# Mutating a minibinder against a bacterial GIY-YIG domain-containing protein

Target, a GIY-YIG domain-containing protein or one domain of it: MSWCLYLLECSDGSYYAGITNDLENRINAHNNGTGAKYTRGRSPVKLIAQQAFENRSEASKAESQIKKLPKNLKPGFFA

Starting minibinder, 93 residues: SEEEEEAIVTFLRRIMRRAGISRARIRRLYEENLADPDVPDEAVTEAVARGKDEVIDRLPPEDQREARRIFALAALAFIDGRARERIFDRLLQ

This is the structural model for those sequences.
């Protein structure tokens, strides 16, 4: 399984970015309340974008960058 | 990198031309919002987001995806005050 960066829209309209090597399972975890503290109480979440990376290190660098962007600009980060 | 900065400059020139934005207006926006090296990162990226919103709907739909990507990359580049100064110097030549 390859590492990817993903962008979710939460039920309150906010965005959540993360990385994973198993996107389907990770989204299920967010929706089941076992994902992240931020997304608890903000389910259901909807996948807006995803981008694969060569390895975890490259995905993690991208995650750090996208987190510097305001909500308005986050979708444009994806190829 | 220089390649990324050049791509940003090339794209922004095209956008300014298509949106009818003069060099004088771009100079004022830079001087008022971005020229101070102590501008907080959030203020820089929010200024870029506002710039995108002012022009994105003026672009043909086929250009809008590229525009969104370049504005995101520009915001990240502009966090570095020296990089944004170089980009605006080239943009305003």
């Amino acid at each position: 399984m390859s590492w990817c960066l993903y962008l979710l829209e939460c039920s309150d309209g906010s965005y959540y970015a993360g990385i994973t090597n198993d996107l389907e399972n990770r989204i299920n975890a967010h929706n089941n309340g076992t994902g992240a503290k931020y997304t608890r109480g903000r389910s259901p979440v909807k996948l807006i974008a995803q981008q694969a990376f060569e390895n975890r290190s490259e995905a993690s660098k991208a995650e750090s960058q996208i987190k510097k962007l305001p909500k308005n600009l986050k979708p444009g980060f994806f190829a | 990198s220089e390649e990324e900065e050049e791509a940003i400059v090339t794209f922004l020139r095209r956008i300014m031309r298509r949106a009818g934005i003069s060099r004088a207006r771009i100079r004022r926006l830079y001087e008022e919002n971005l020229a101070d090296p102590d501008v907080p990162d959030e203020a820089v990226t929010e200024a870029v987001a506002r710039g995108k919103d002012e022009v994105i709907d003026r672009l043909p739909p086929e250009d809008q995806r590229e525009a969104r990507r370049i504005f995101a990359l520009a915001a990240l580049a502009f966090i570095d005050g020296r990089a944004r100064e170089r980009i605006f110097d080239r943009l305003l030549q």

The site lay near the target's C-terminus, between Gln65 and Ala79. Binder helix 3 faced target Pro70, Asn72 and Leu73, while helix 4 reached target Gln65, Lys68, Leu69, Gly76, Phe77 and Ala79. All structures and outcomes here were computed by a model, and none was measured at the bench.

## A49Q/D53T/R69H/A72Q

Binder Ala49 touched target Asn72 and Leu73, and binder Ala72 touched target Gly76. Binder Asp53 and Arg69 hydrogen-bonded to the target's Asn72 and Phe77 backbone, respectively. The mutant was far less likely to bind, by the model, and was dropped. It had no reliable pose, possibly because the glutamines crowded the interface.

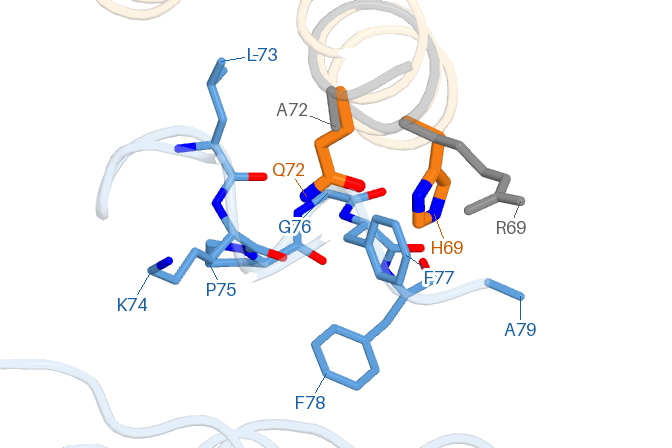
R69H/A72Q overlaid on the earlier pose near target Gly76 and Phe77, with old side chains gray, new ones orange and target residues blue. In every panel, a dashed line is a polar contact in that particular model; only those that persist from model to model count as bonds in the text.

## K52F/I79L

Binder Lys52 hydrogen-bonded to target Asn72 and touched target Leu73, while binder Ile79 rested against target Lys68. The pair was predicted to be helpful and was kept. Phe52 gave up the hydrogen bonds but stayed against target Leu73, and Leu79 only grazed target Lys68. An aromatic ring may cover the target's leucine better than lysine does, although neither mutation was made alone.

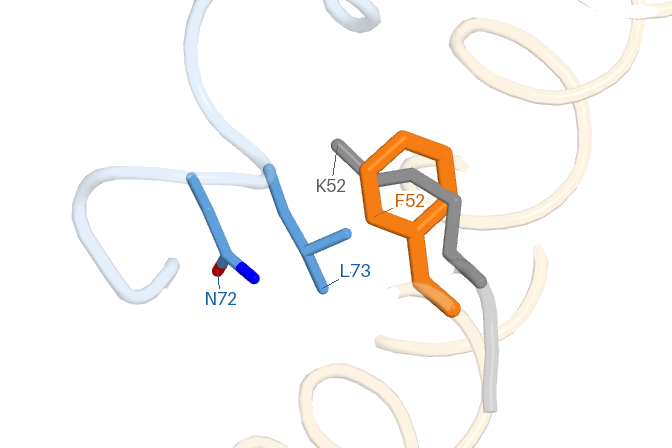
K52F beside target Asn72 and Leu73.

## R68N

Binder Arg68 only brushed target Gly76. The mutation was predicted to be harmless but brought no clear gain, so it was not kept. Asn68 settled against that glycine, and the binder's Ala49 backbone hydrogen-bonded to target Asn72. These added contacts apparently counted for little here.

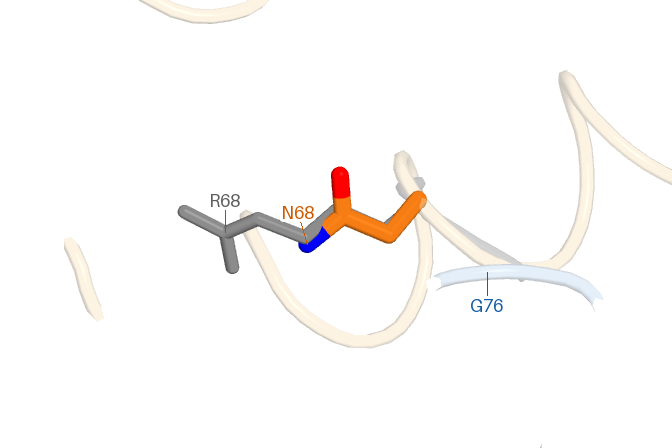
R68N beside target Gly76.

## E46S

Binder Glu46 lay against target Pro70. The mutant was predicted to bind more tightly and became the best design so far. Ser46 hardly reached the proline, while the binder's Ala49 backbone gained a hydrogen bond to target Asn72. That bond had also appeared with R68N without benefit, so removing a long, charged side chain beside the proline may have mattered more.

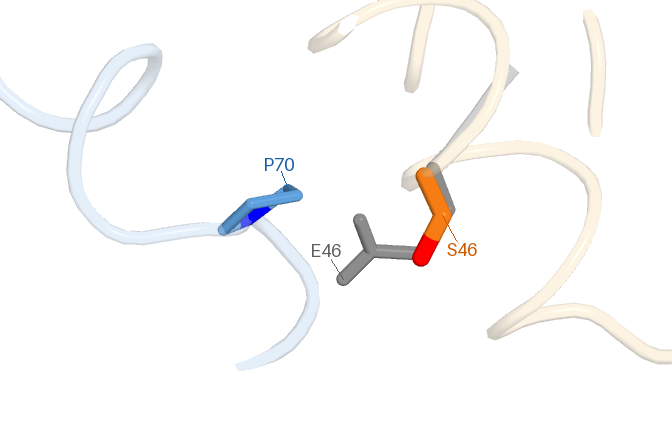
E46S beside target Pro70.

## L29F/P40S/I56A/R68N

Binder Leu29 (helix 2), Pro40 (a loop) and Ile56 (helix 3) had no lasting target contact, and Arg68 skimmed target Gly76. Predicted affinity was higher, and all four mutations were carried forward.

Asn68 now hydrogen-bonded to the backbone of target Asn72 and Gly76, and binder Ala72 gained contact with target Leu73. The other three mutated residues stayed off the target. Since R68N alone had been neutral, they or the earlier E46S may have helped position its amide.

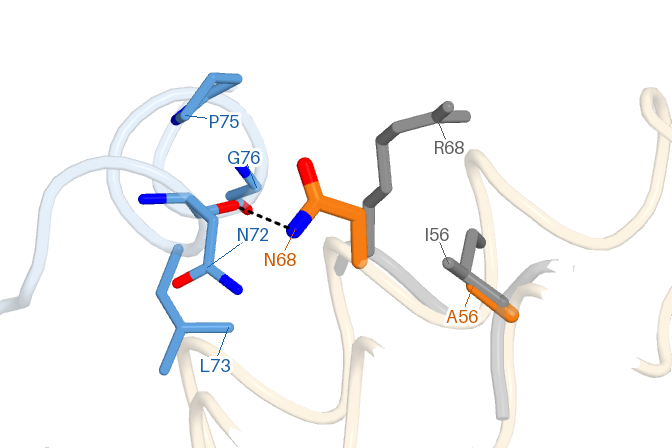
R68N and I56A, with target Asn72, Leu73, Pro75 and Gly76.

## V48I/N68E/A72G/L76I

Binder Val48 touched target Leu73, Asn68 bonded to the target backbone, and Ala72 met target Leu73 and Gly76. Binder Leu76 nestled among target Gln65, Leu69 and Phe77. The set was expected to hurt badly and was discarded. The model could not place this binder reliably, so no single lost contact could be blamed.

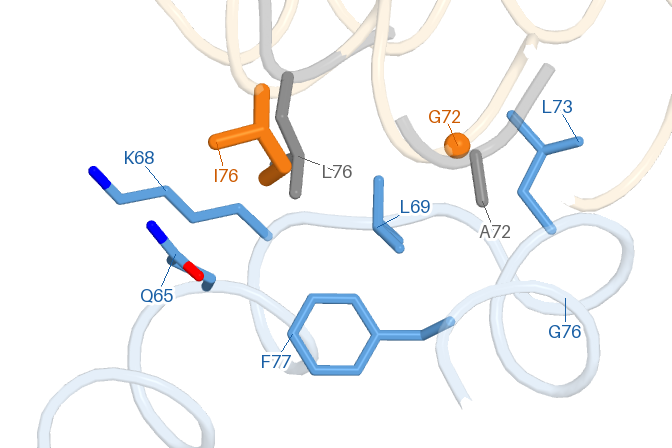
L76I and A72G near target Leu69, Leu73, Gly76 and Phe77.

## F52S

Binder Phe52 covered target Leu73. The mutant was predicted to bind more weakly, so phenylalanine stayed. Ser52 scarcely reached the leucine, and binder Ala49 and Asn68 lost their hydrogen bonds to the target. The ring probably steadied those nearby polar contacts as well as burying nonpolar surface.

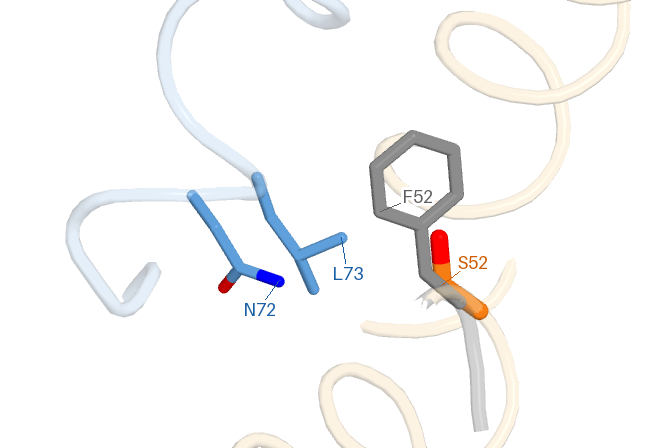
F52S beside target Asn72 and Leu73.

## P61A

Binder Pro61, in helix 4, made no persistent contact with the target. Predicted affinity was essentially unchanged, and proline was retained. Ala61 also stayed clear of the interface, which likely explains the tolerance.

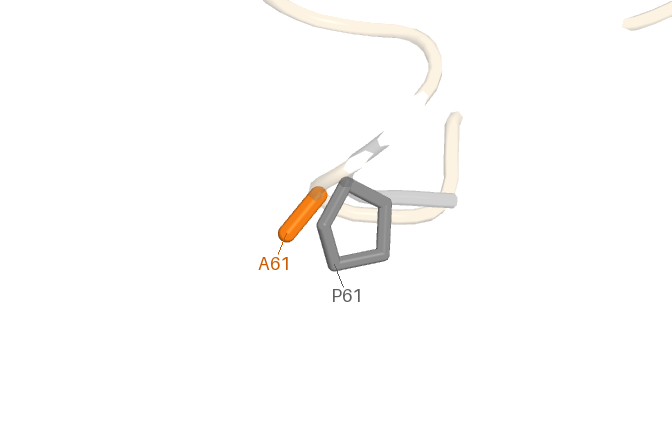
P61A, with no target residue near enough to draw.

## A72V

Binder Ala72 sat against target Leu73 and Gly76. Valine was predicted to be harmful and was not adopted. It additionally reached target Leu69 and Phe77, and binder Thr45 gained a hydrogen bond to the target's Lys68 backbone. However, binder Val48 left target Leu73, and binder Asn68 lost its bonds to the target backbone. The branched side chain may have wedged the surfaces out of their better fit.

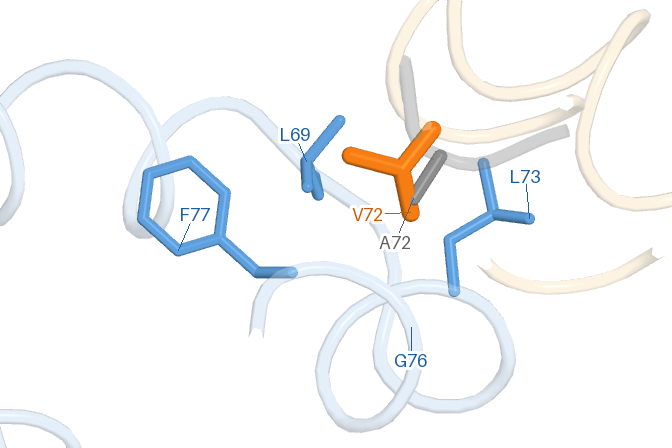
A72V among target Leu69, Leu73, Gly76 and Phe77.

## F52L/R69V/F71M/L79P

Binder Phe52 lay on target Leu73, and Arg69 bonded to the backbone of target Gly76 and Phe77. Binder Phe71 and Leu79 grazed target Leu73 and Lys68, respectively. By the model, binding became much less likely, and the mutant was dropped. No dependable pose emerged. Valine cannot replace arginine's side-chain hydrogen bonds, and proline may have disrupted helix 4.

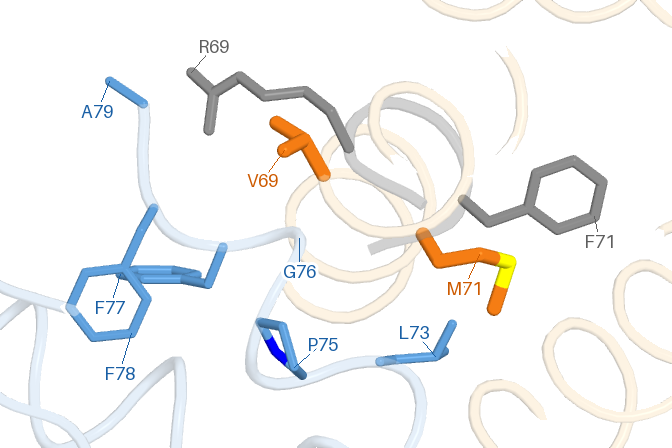
R69V/F71M overlaid on the earlier pose near target Leu73, Gly76 and Phe77.

## F52Y

Binder Phe52, resting on target Leu73, was given a hydroxyl group. The mutation was predicted to be neutral, and the best design so far stood. Tyr52 kept the leucine contact, and binder Thr45 bonded to the target's Lys68 backbone. Either aromatic ring seemed able to do the job.

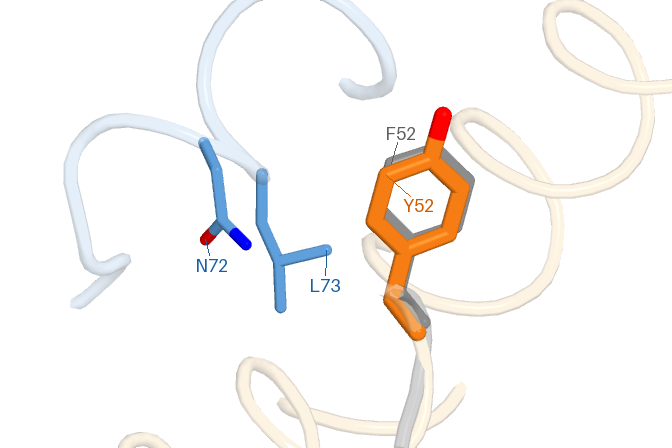
F52Y beside target Asn72 and Leu73.

## S46Y/A49N/R69F/A72I

Binder Ser46 skimmed target Pro70, and Ala49 met target Pro70, Asn72 and Leu73. Binder Arg69 bonded to the target backbone, and Ala72 touched target Leu73 and Gly76. The combination was predicted to be very harmful and was rejected. Its placement was uncertain, plausibly because three small residues had grown while arginine's hydrogen-bond donors disappeared.

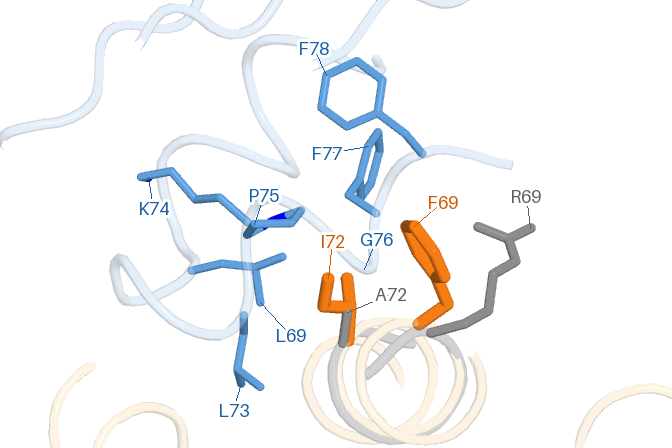
R69F/A72I overlaid on the earlier pose near target Leu73, Gly76 and Phe77.

## A49S/D53E/L76R/L79H

Binder Ala49 and Asp53 hydrogen-bonded to target Asn72. Binder Leu76 contacted target Gln65, Leu69 and Phe77, and Leu79 brushed target Lys68. These mutations were expected to hurt greatly and were not kept. The model found no convincing arrangement. Putting a charged arginine against a largely nonpolar patch was one possible cause, though it was not tested alone.

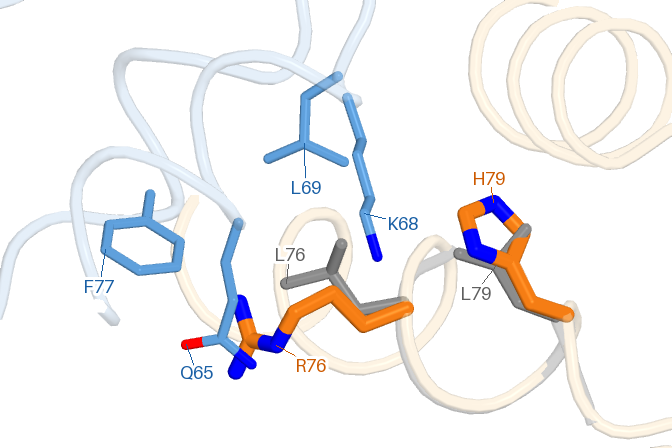
L76R/L79H overlaid on the earlier pose near target Gln65, Lys68, Leu69 and Phe77.

## N68Y/R69K/A75I/L79Y

Binder Asn68 and Arg69 bonded to the target backbone. Binder Ala75 lightly touched target Leu69 and Leu73, as Leu79 did target Lys68. Predicted affinity was far lower, and the mutant was set aside.

Tyr68 lay against target Asn72, Lys69 against target Gly76, Ile75 against target Leu69 and Pro70, and Tyr79 against target Lys68. The hydrogen bonds from binder positions 49, 68 and 69 were gone, and the new packing apparently could not compensate.

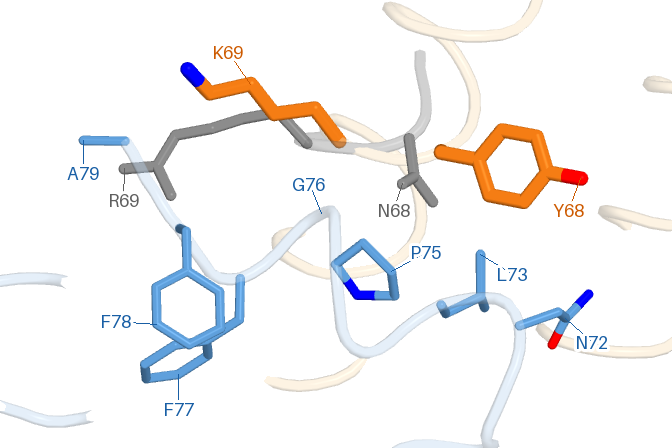
N68Y and R69K near target Asn72, Gly76 and Phe77.

## D53N/R69E/F71Y/A75K

Binder Asp53 bonded to target Asn72, and Arg69 to the backbone of target Gly76 and Phe77. Binder Phe71 and Ala75 both grazed target Leu73. The model judged the mutant far less likely to bind, and it was dropped. There was no trustworthy pose to inspect, but glutamate would be a poor partner for backbone carbonyls that had accepted bonds from arginine.

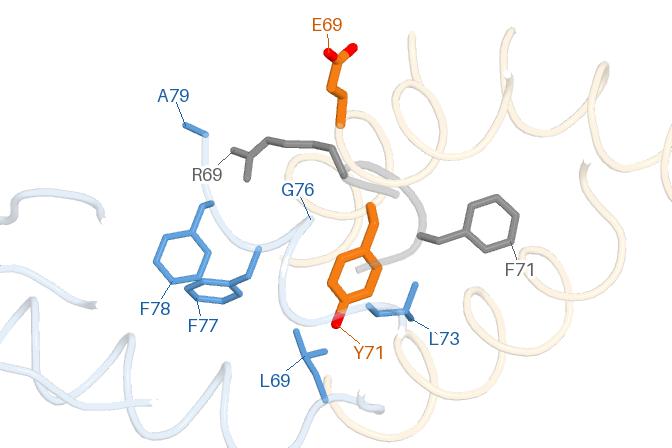
R69E/F71Y near target Leu73, Gly76 and Phe77.

## A49F

Binder Ala49 fitted against target Pro70 and Leu73, with its backbone bonded to target Asn72. The mutant was predicted to bind much more weakly, so alanine stayed. Phe49 touched target Asn72 and Leu73 but lost the proline contact and the backbone bond. Binder Asp53, Asn68 and Arg69 also lost hydrogen bonding, suggesting that the ring displaced both helices from their fit.

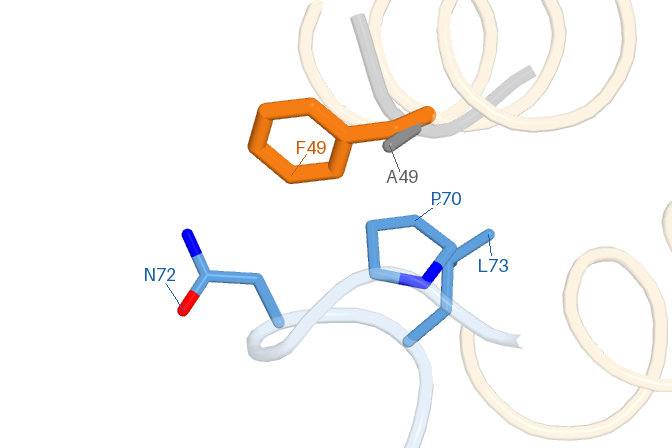
A49F beside target Pro70, Asn72 and Leu73.

## F52G

Binder Phe52 leaned on target Leu73. Glycine was predicted to be very harmful and was rejected. Gly52 made no lasting target contact, binder Ala49 left target Pro70, and both Ala49 and Asn68 lost their bonds to target Asn72. The penalty exceeded serine's, perhaps because glycine removes all side-chain packing and also loosens helices.

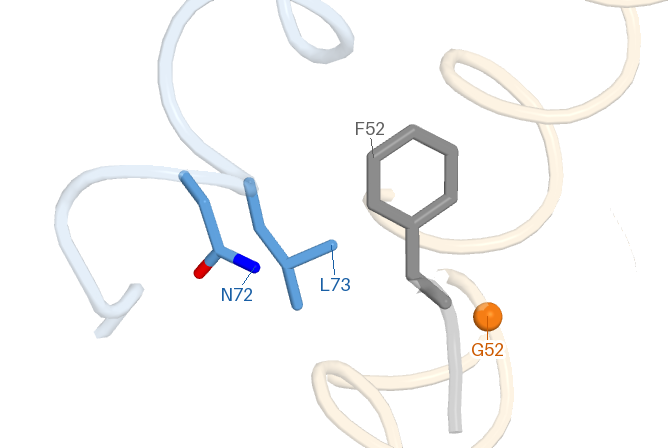
F52G beside target Asn72 and Leu73.

## N68F

Binder Asn68 hydrogen-bonded to the backbone of target Asn72 and Gly76. Predicted affinity was much lower with phenylalanine, so asparagine remained. The ring touched target Asn72, Pro75 and Gly76 but could not supply those bonds. Binder Ala49 and Arg69 also lost bonds to target Asn72 and Gly76, respectively. This stretch of backbone seemed to need a polar partner.

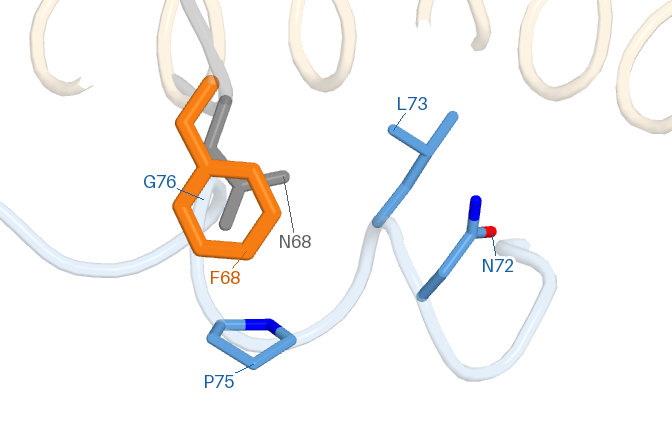
N68F near target Asn72, Pro75 and Gly76.

## The final design and what the target wants

The best design overall carried L29F/P40S/E46S/K52F/I56A/R68N/I79L. It had a confidently modelled interface and was predicted to bind far more tightly than the starting design.

Final sequence: SEEEEEAIVTFLRRIMRRAGISRARIRRFYEENLADPDVSDEAVTSAVARGFDEVADRLPPEDQREANRIFALAALAFLDGRARERIFDRLLQ

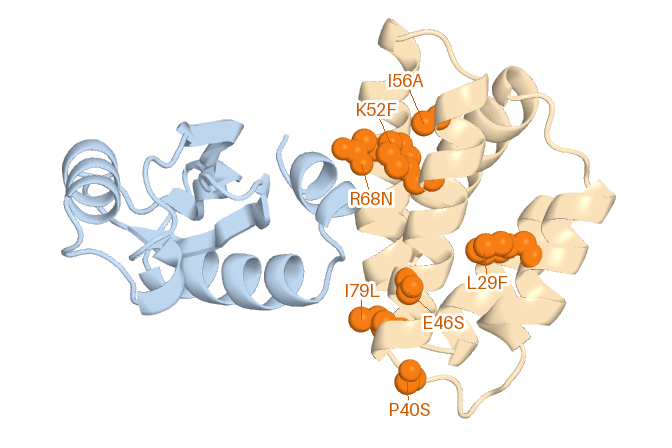
The final complex, with the target pale blue, the binder pale orange and side chains that differ from the start as orange spheres.

On binder helix 3, the predictions favored an aromatic residue, Phe or Tyr, at position 52 over target Leu73, alanine at 49, and serine over glutamate at 46. Binder Thr45, Val48 and Asp53 met target Pro70, Leu73 and Asn72, respectively, though none was mutated alone.

On helix 4, they favored alanine at 72 and hydrogen-bond donors, Asn68 and Arg69, for the backbone of target Asn72, Gly76 and Phe77. Binder Leu76 supplied nonpolar cover for target Leu69 and Phe77. Support for Arg69 and Leu76 came only from their contacts and from combined mutations.

The predictions argued against added bulk at binder positions 49 and 72, a small residue at 52, and an aromatic ring at 68. Extra packing did not pay when it came at the cost of hydrogen bonds to the target's backbone.